Interviewer: How does a nanobody grip a surface where oily side chains mingle with polar groups and backbone seeking hydrogen bonds? That is the problem at this site on cilia- and flagella-associated protein 300 from Panheteroptera.

The target sequence: MAGKPATKVTVQEVPCVVTSMAFYDKITNEKNGIVRKGRILECMEEQINGFYVNDKLRALLLDPDSDVYQLYSAEERQQFAFLLLMHFTLGGLYCQQEFHIDPYLETVKQVYKELLSVQRAENQNVIEVRSKVLRAVAYGDDENEPICPSDPANKQNFLYLIVDDFKRQVTVFQHQYGPVHFF

The starting nanobody, numbered sequentially rather than by an antibody scheme: QVQLQESGGGLVQAGGSLRLSCAASERRFLNMARGWFRQGPGKEREFAAAINGIFGSTYYADSVKGRFTISRDNDKNTVYLQMNSLKPDDTAVYYCAAGFVFNVARYYREESYKYWGQGTQVTVSS

This is the structural model for those sequences.
Amino acid sequence: MAGKPATKVTVQEVPCVVTSMAFYDKITNEKNGIVRKGRILECMEEQINGFYVNDKLRALLLDPDSDVYQLYSAEERQQFAFLLLMHFTLGGLYCQQEFHIDPYLETVKQVYKELLSVQRAENQNVIEVRSKVLRAVAYGDDENEPICPSDPANKQNFLYLIVDDFKRQVTVFQHQYGPVHFF
Amino acid sequence: QVQLQESGGGLVQAGGSLRLSCAASERRFLNMARGWFRQGPGKEREFAAAINGIFGSTYYADSVKGRFTISRDNDKNTVYLQMNSLKPDDTAVYYCAAGFVFNVARYYREESYKYWGQGTQVTVSS
């Protein structure tokens, strides 16, 4: 299937208005029971959509029945900042086995700043996101068979197009988890 | 002032192996892509290998695929290039590079990497 051109691409705008690490304060506030002294608290292991959930961060991200899930509203969970945290927690090399919260948040901070452009309006003390974030799925000859990313329902897989009209730039940000199926 | 420092170069006979190291001085490099480029005598600098700092995926030039392996040690903020089955054509100055790279097409391009080491010589004798 490599080398076949896409015949259809779907694009959906991703809300992207977060400009402060305060967005994650609900995670770092020890009253909310996710971290203590910077360590992510463990919980009873469960399996949700093929992911093992054995700590409060993963419970926040994946388990609608957990006490911590409701800390973020449905609207907040649609934000690119939230989606980045999820991607790095579920797919990041060292973040999957890291017990401290700071490496996850620092990774999001670094990547967010590198991917997105911000601006400050003249005579205002407000920073806003200038870039537009689009989530995309490309399809091959069968309009019902996605090819980039393949298996887009897997939360580890994504294709984002980040558009900055002012700089005349499009940044492609993509990841594809690809298990071997011969055995 | 050196942010990326290569080591491990030297003289080796054809068929031999070397391991290059690239140590980064600052923690901010941990999430950047790290790559190796090489410049042989009378040639333009070309891509050899890279590793994504966050997801760990690896990328290789066709000329080194199967012989070279890139890896990393986050505790040491160091990336390694294991070079096996070396050929005289592998003789080059090898440069370590770092930058944020977010898609496959950009790994092969020098312009994607903002930080560069000084290079280490690898010489493969026949």

Designer: Its CDR loops meet the target across helices and strands. Every structure and binding change here is a model's prediction, not a measurement.

Interviewer: In CDR3, F100 rests against target Q110 and E114. Is F100L a downgrade?

Designer: Yes, a predicted downgrade, so F100 stays. The mutant has no reliable pose, but leucine may cover those long side chains less well than a flat ring.

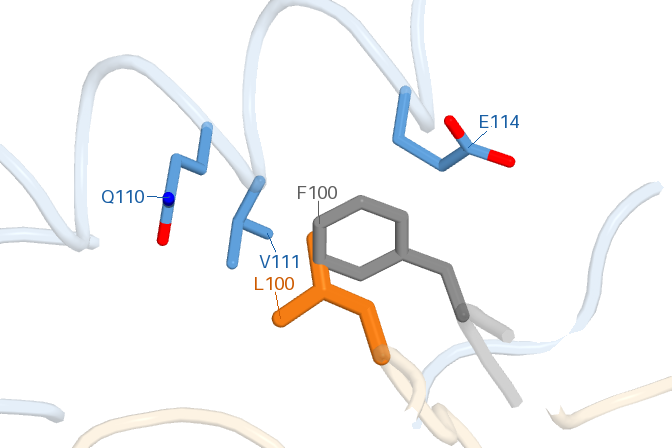
F100L beside target Q110, V111 and E114, with the old side chain gray, the new one orange and target residues blue. The close-ups each come from a single predicted structure, whose polar contacts are dashed; only those that persist from model to model count as bonds in the text.

Interviewer: Binder F102 sits among target V111, E114, L115 and F173, and its backbone bonds to Q174. Would you expect F102H to help engagement?

Designer: No, it should hinder it greatly, and the placement becomes uncertain. Histidine is probably too polar for this largely oily patch.

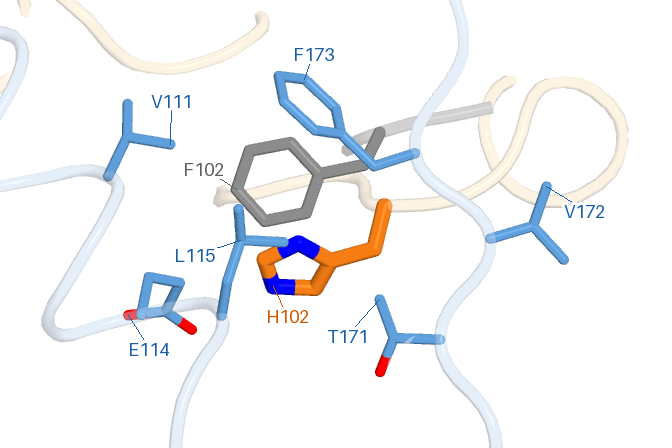
F102H laid onto the earlier pose, with target V111, E114, L115 and F173.

Interviewer: In CDR2, F55 touches target F88, G91, F158 and H175. In CDR3, N103 touches target V172 and Q174, hydrogen-bonding to the V172 backbone. Does F55G+N103F make the binder less sticky?

Designer: Yes, far less in the prediction, with no dependable pose. Losing a packed ring or a hydrogen bond could each hurt, and their effects cannot be separated.

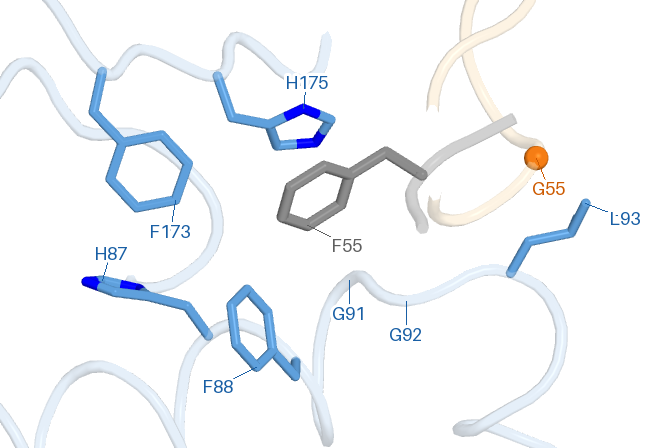
F55G laid onto the earlier pose, with target F88, G91 and H175.

Interviewer: I54 in CDR2 leans on target F88 and T107. Is I54L going to bind worse?

Designer: No, it is predicted to bind better, and becomes the working design. Leucine keeps target F88 and trades T107 for V111. Moving the branch outward probably suits these hydrophobic neighbours, although binder N103 loses its bond to target V172.

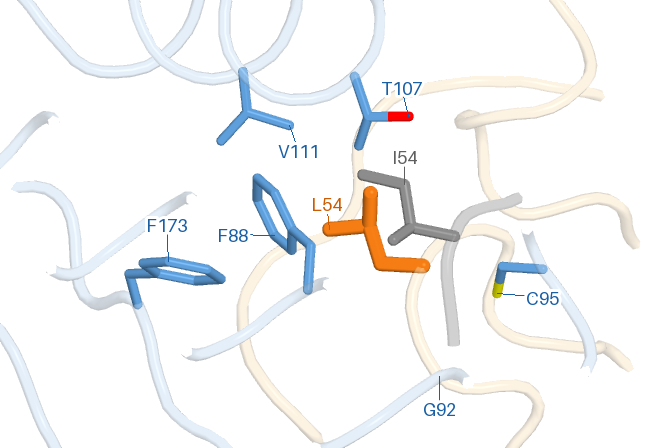
I54L with target F88, T107 and V111.

Interviewer: Back to the ring against target V111, E114, L115 and F173. Does binding rise after F102L?

Designer: No, predicted binding falls sharply, and no clear pose emerges. Being hydrophobic is apparently not enough here.

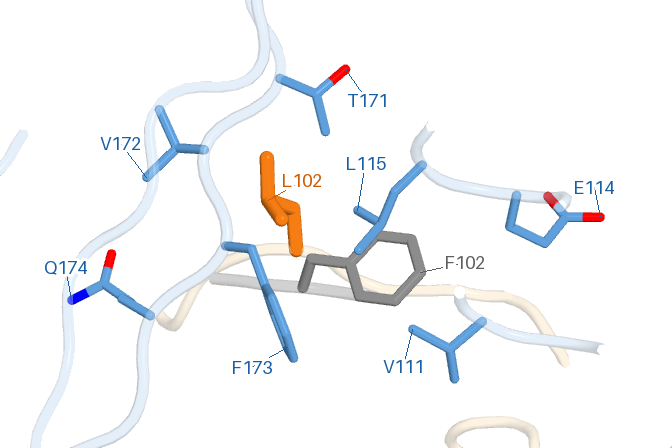
F102L laid onto the earlier pose, with target V111, L115 and F173.

Interviewer: F102Y keeps an aromatic ring in that patch. Does it hold on as well?

Designer: No, its modelled hold is far weaker, so F102 remains. The pose is unreliable, but the added hydroxyl may lack room or a bonding partner.

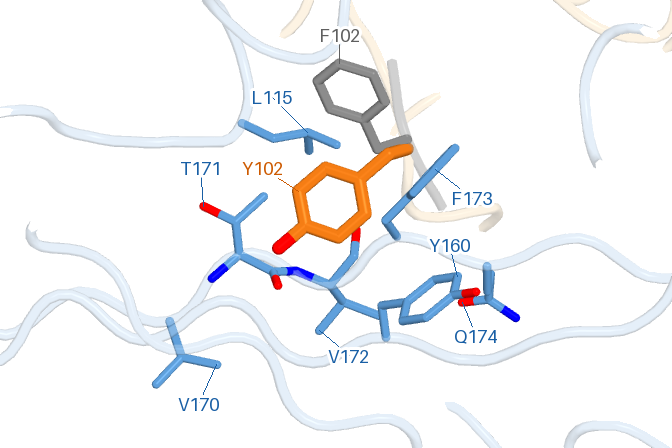
F102Y laid onto the earlier pose, with target L115, T171 and F173.

Interviewer: A105 in CDR3 has no consistent target contact. Should A105D count as a downgrade?

Designer: No, a predicted upgrade, and it joins the working design. The aspartate only grazes target M1, so the contacts do not explain the gain.

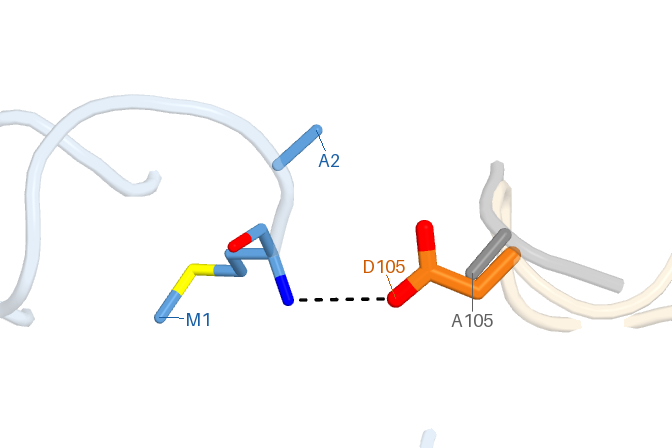
A105D with target M1 and A2.

Interviewer: Binder L54 touches target F88 and V111, and now shares a backbone hydrogen bond with L93. Would L54N help engagement?

Designer: No, it is expected to hinder it severely, and the pose is uncertain. Asparagine is similar in size, so burying a polar amide is the likely cost.

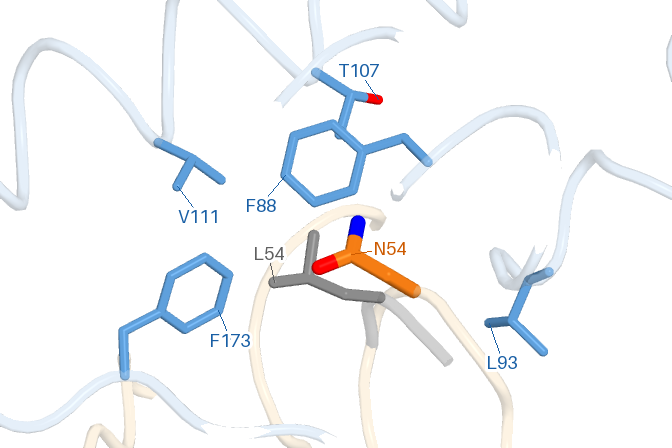
L54N laid onto the earlier pose, with target F88, L93 and V111.

Interviewer: G56 in CDR2 brushes target L93, while Y108 in CDR3 lies against target F183. Is G56P+Y108I less sticky?

Designer: No, it is predicted to be stickier, and both substitutions carry forward. P56 settles against target L93, and I108 keeps the F183 contact. Binder F55 also reaches target H87, while binder S57 and T58 bond to the backbones of target G178 and P179. Proline may stiffen CDR2 in a useful shape, though this pair alone cannot assign credit.

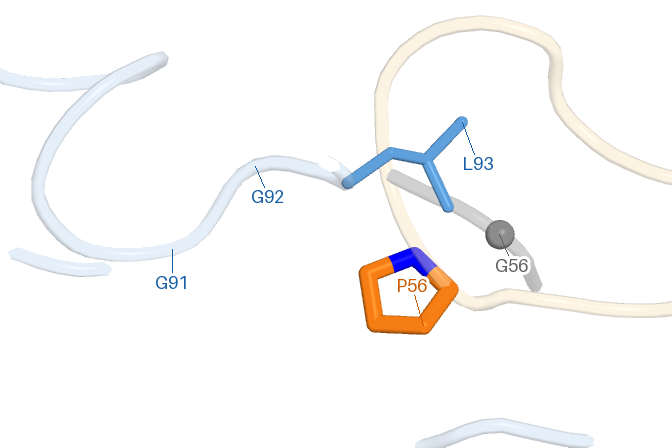
G56P with target G91, G92 and L93.

Interviewer: P56G takes that proline off target L93 while keeping binder I108. Will it bind worse?

Designer: Yes, predicted binding is worse, so P56 stays. Glycine makes no lasting contact, both new hydrogen bonds disappear, and framework F47 leaves target F183. This isolates a contribution from proline, plausibly through both packing and rigidity.

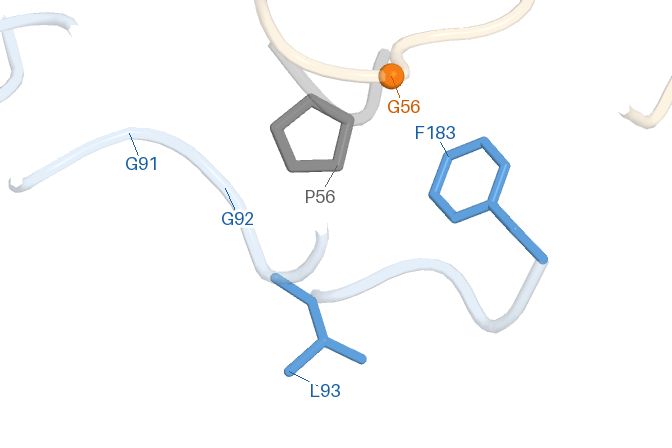
P56G with target G92, L93 and F183.

Interviewer: Binder L54 meets target F88 and V111, while binder S57 bonds to target G178 and touches P179. Does binding rise with L54V+S57A?

Designer: No, computed binding falls steeply. Valine keeps target F88 and the L93 bond but touches T107 instead of V111, and alanine makes no stable contact. Binder T58 loses its bonds to target P179 and H181, though new contacts form with target V180 and F182. The shorter side chain, the missing hydroxyl or both could be responsible.

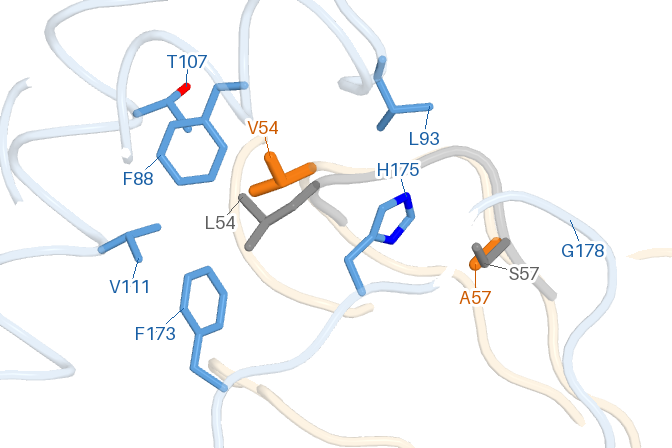
L54V+S57A with target F88, T107, V111 and G178.

Interviewer: L54F replaces the leucine against target F88 and V111 with a ring. Does it hold on as well?

Designer: No, the predicted hold is much weaker, without a trustworthy pose. The ring may be too bulky for that space.

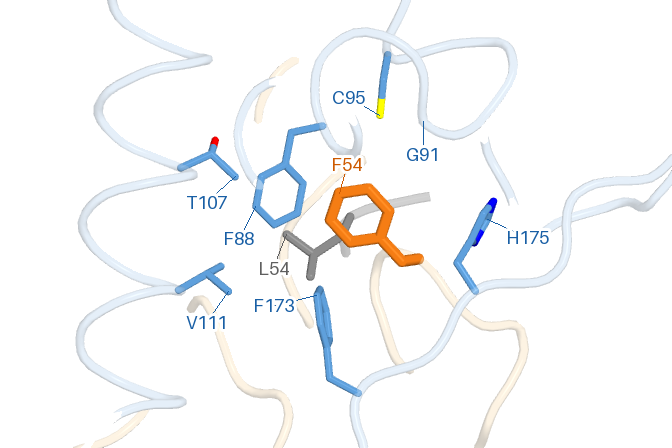
L54F with target F88, T107 and V111.

Interviewer: Binder I108 rests on target F183. Is I108H a downgrade?

Designer: No, essentially a lateral move in the prediction, and I108 stays. Histidine also touches target F183, although a few contacts elsewhere go, including binder S57's hydrogen bond. This position seems fairly tolerant.

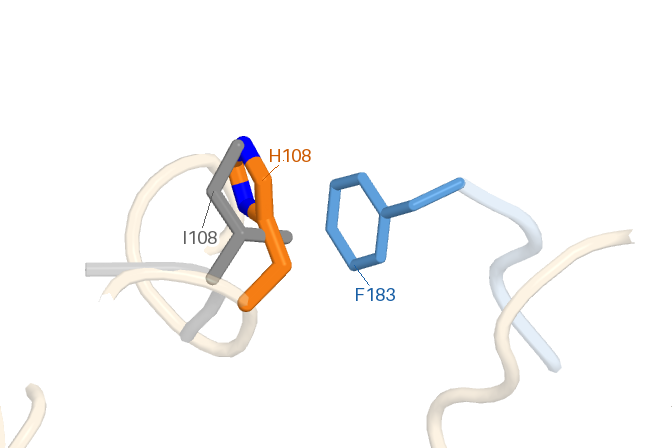
I108H with target F183.

Interviewer: T58 in CDR2 pairs its backbone with target P179 and H181, and its hydroxyl also bonds to P179. Would T58W help engagement?

Designer: No, modelled engagement seems unaffected, so T58 stays. Tryptophan keeps only the backbone bond to target H181. Binder V104 gains a contact there too, perhaps offsetting losses at target G178, P179 and F183.

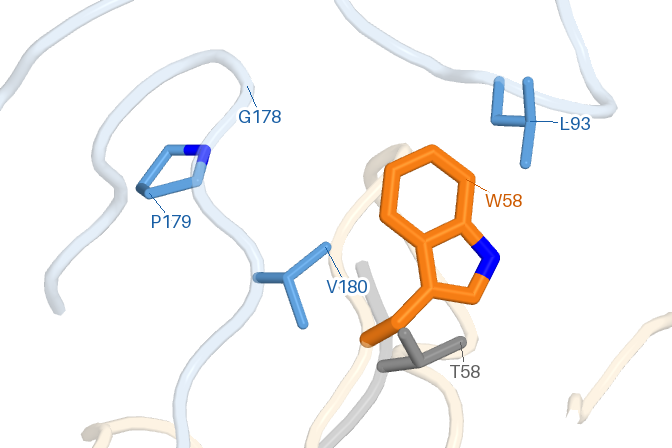
T58W with target G178, P179 and V180.

Interviewer: Y59 in CDR2 touches target H181 and F183, and Y107 in CDR3 also meets F183. Does Y59L+Y107V become less sticky?

Designer: Yes, predicted stickiness drops greatly, and the placement is unclear. Smaller side chains may cover the target's terminal ring poorly, but neither substitution can be blamed alone.

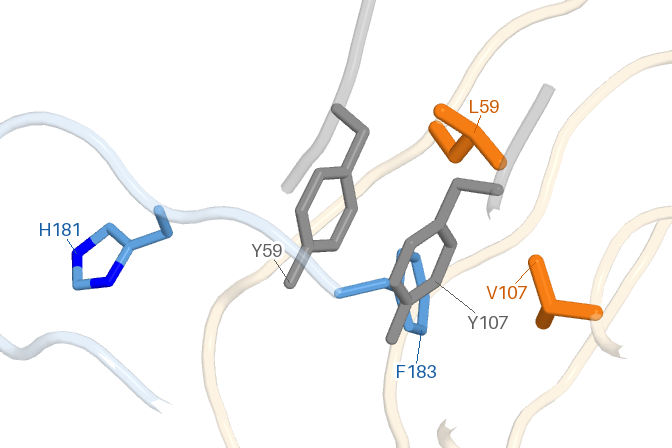
Y59L+Y107V with target H181 and F183.

Interviewer: Binder F102 still contacts target V111, E114, L115 and F173, and bonds to Q174. Will F102L bind worse in the current working design?

Designer: Yes, it is again predicted to be far worse. Leucine retains only target L115 and F173, and the Q174 bond disappears, along with contacts at target G92, G178 and F183. The phenyl ring seems necessary to span helix and strand.

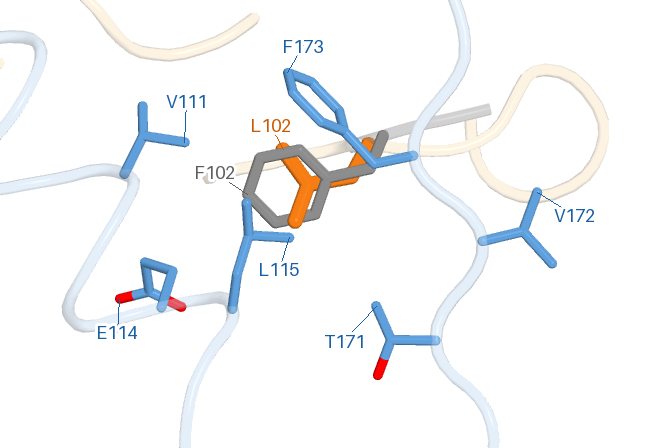
F102L with target V111, E114, L115 and F173.

Interviewer: Binder L54 still has target F88, V111 and the L93 backbone bond. Does binding rise after L54Y?

Designer: No, predicted binding falls a long way. Tyrosine touches target F88, T107 and V111 but loses the L93 bond. Binder F47, F55 and P56 each lose a contact, suggesting that its bulk displaces the loop.

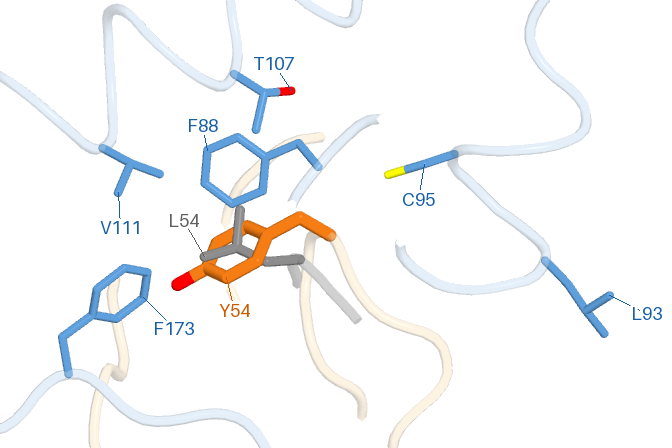
L54Y with target F88, L93, T107 and V111.

Interviewer: Which design comes out best overall?

Designer: The one carrying I54L+G56P+A105D+Y108I, which has a confidently modelled interface and is predicted to bind far better than the start.

Its sequence: QVQLQESGGGLVQAGGSLRLSCAASERRFLNMARGWFRQGPGKEREFAAAINGLFPSTYYADSVKGRFTISRDNDKNTVYLQMNSLKPDDTAVYYCAAGFVFNVDRYIREESYKYWGQGTQVTVSS

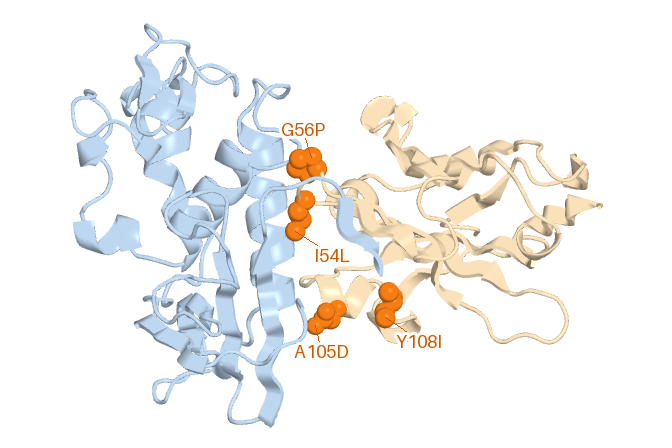
The final complex, with the target pale blue, the binder pale orange and the side chains of I54L+G56P+A105D+Y108I as orange spheres.

Interviewer: So what does this target want from a binder?

Designer: The predictions favor closely fitted hydrophobic side chains. Binder position 54 prefers leucine against target F88 and V111, while 102 prefers phenylalanine between target V111, L115 and F173. Phenylalanine also beats leucine at binder 100. Binder F55 packs extensively, though its contribution is never isolated.

They also favor proline at binder 56, ahead of a stretch where T58, Y60 and D62 pair with the target's terminal backbone. Aspartate at binder 105 helps for unclear reasons, while 58 tolerates tryptophan and 108 histidine.

The changes they disfavor in the binder are an amide or aromatic ring at 54, histidine, leucine or tyrosine at 102, and shrinking L54 with S57 or Y59 with Y107.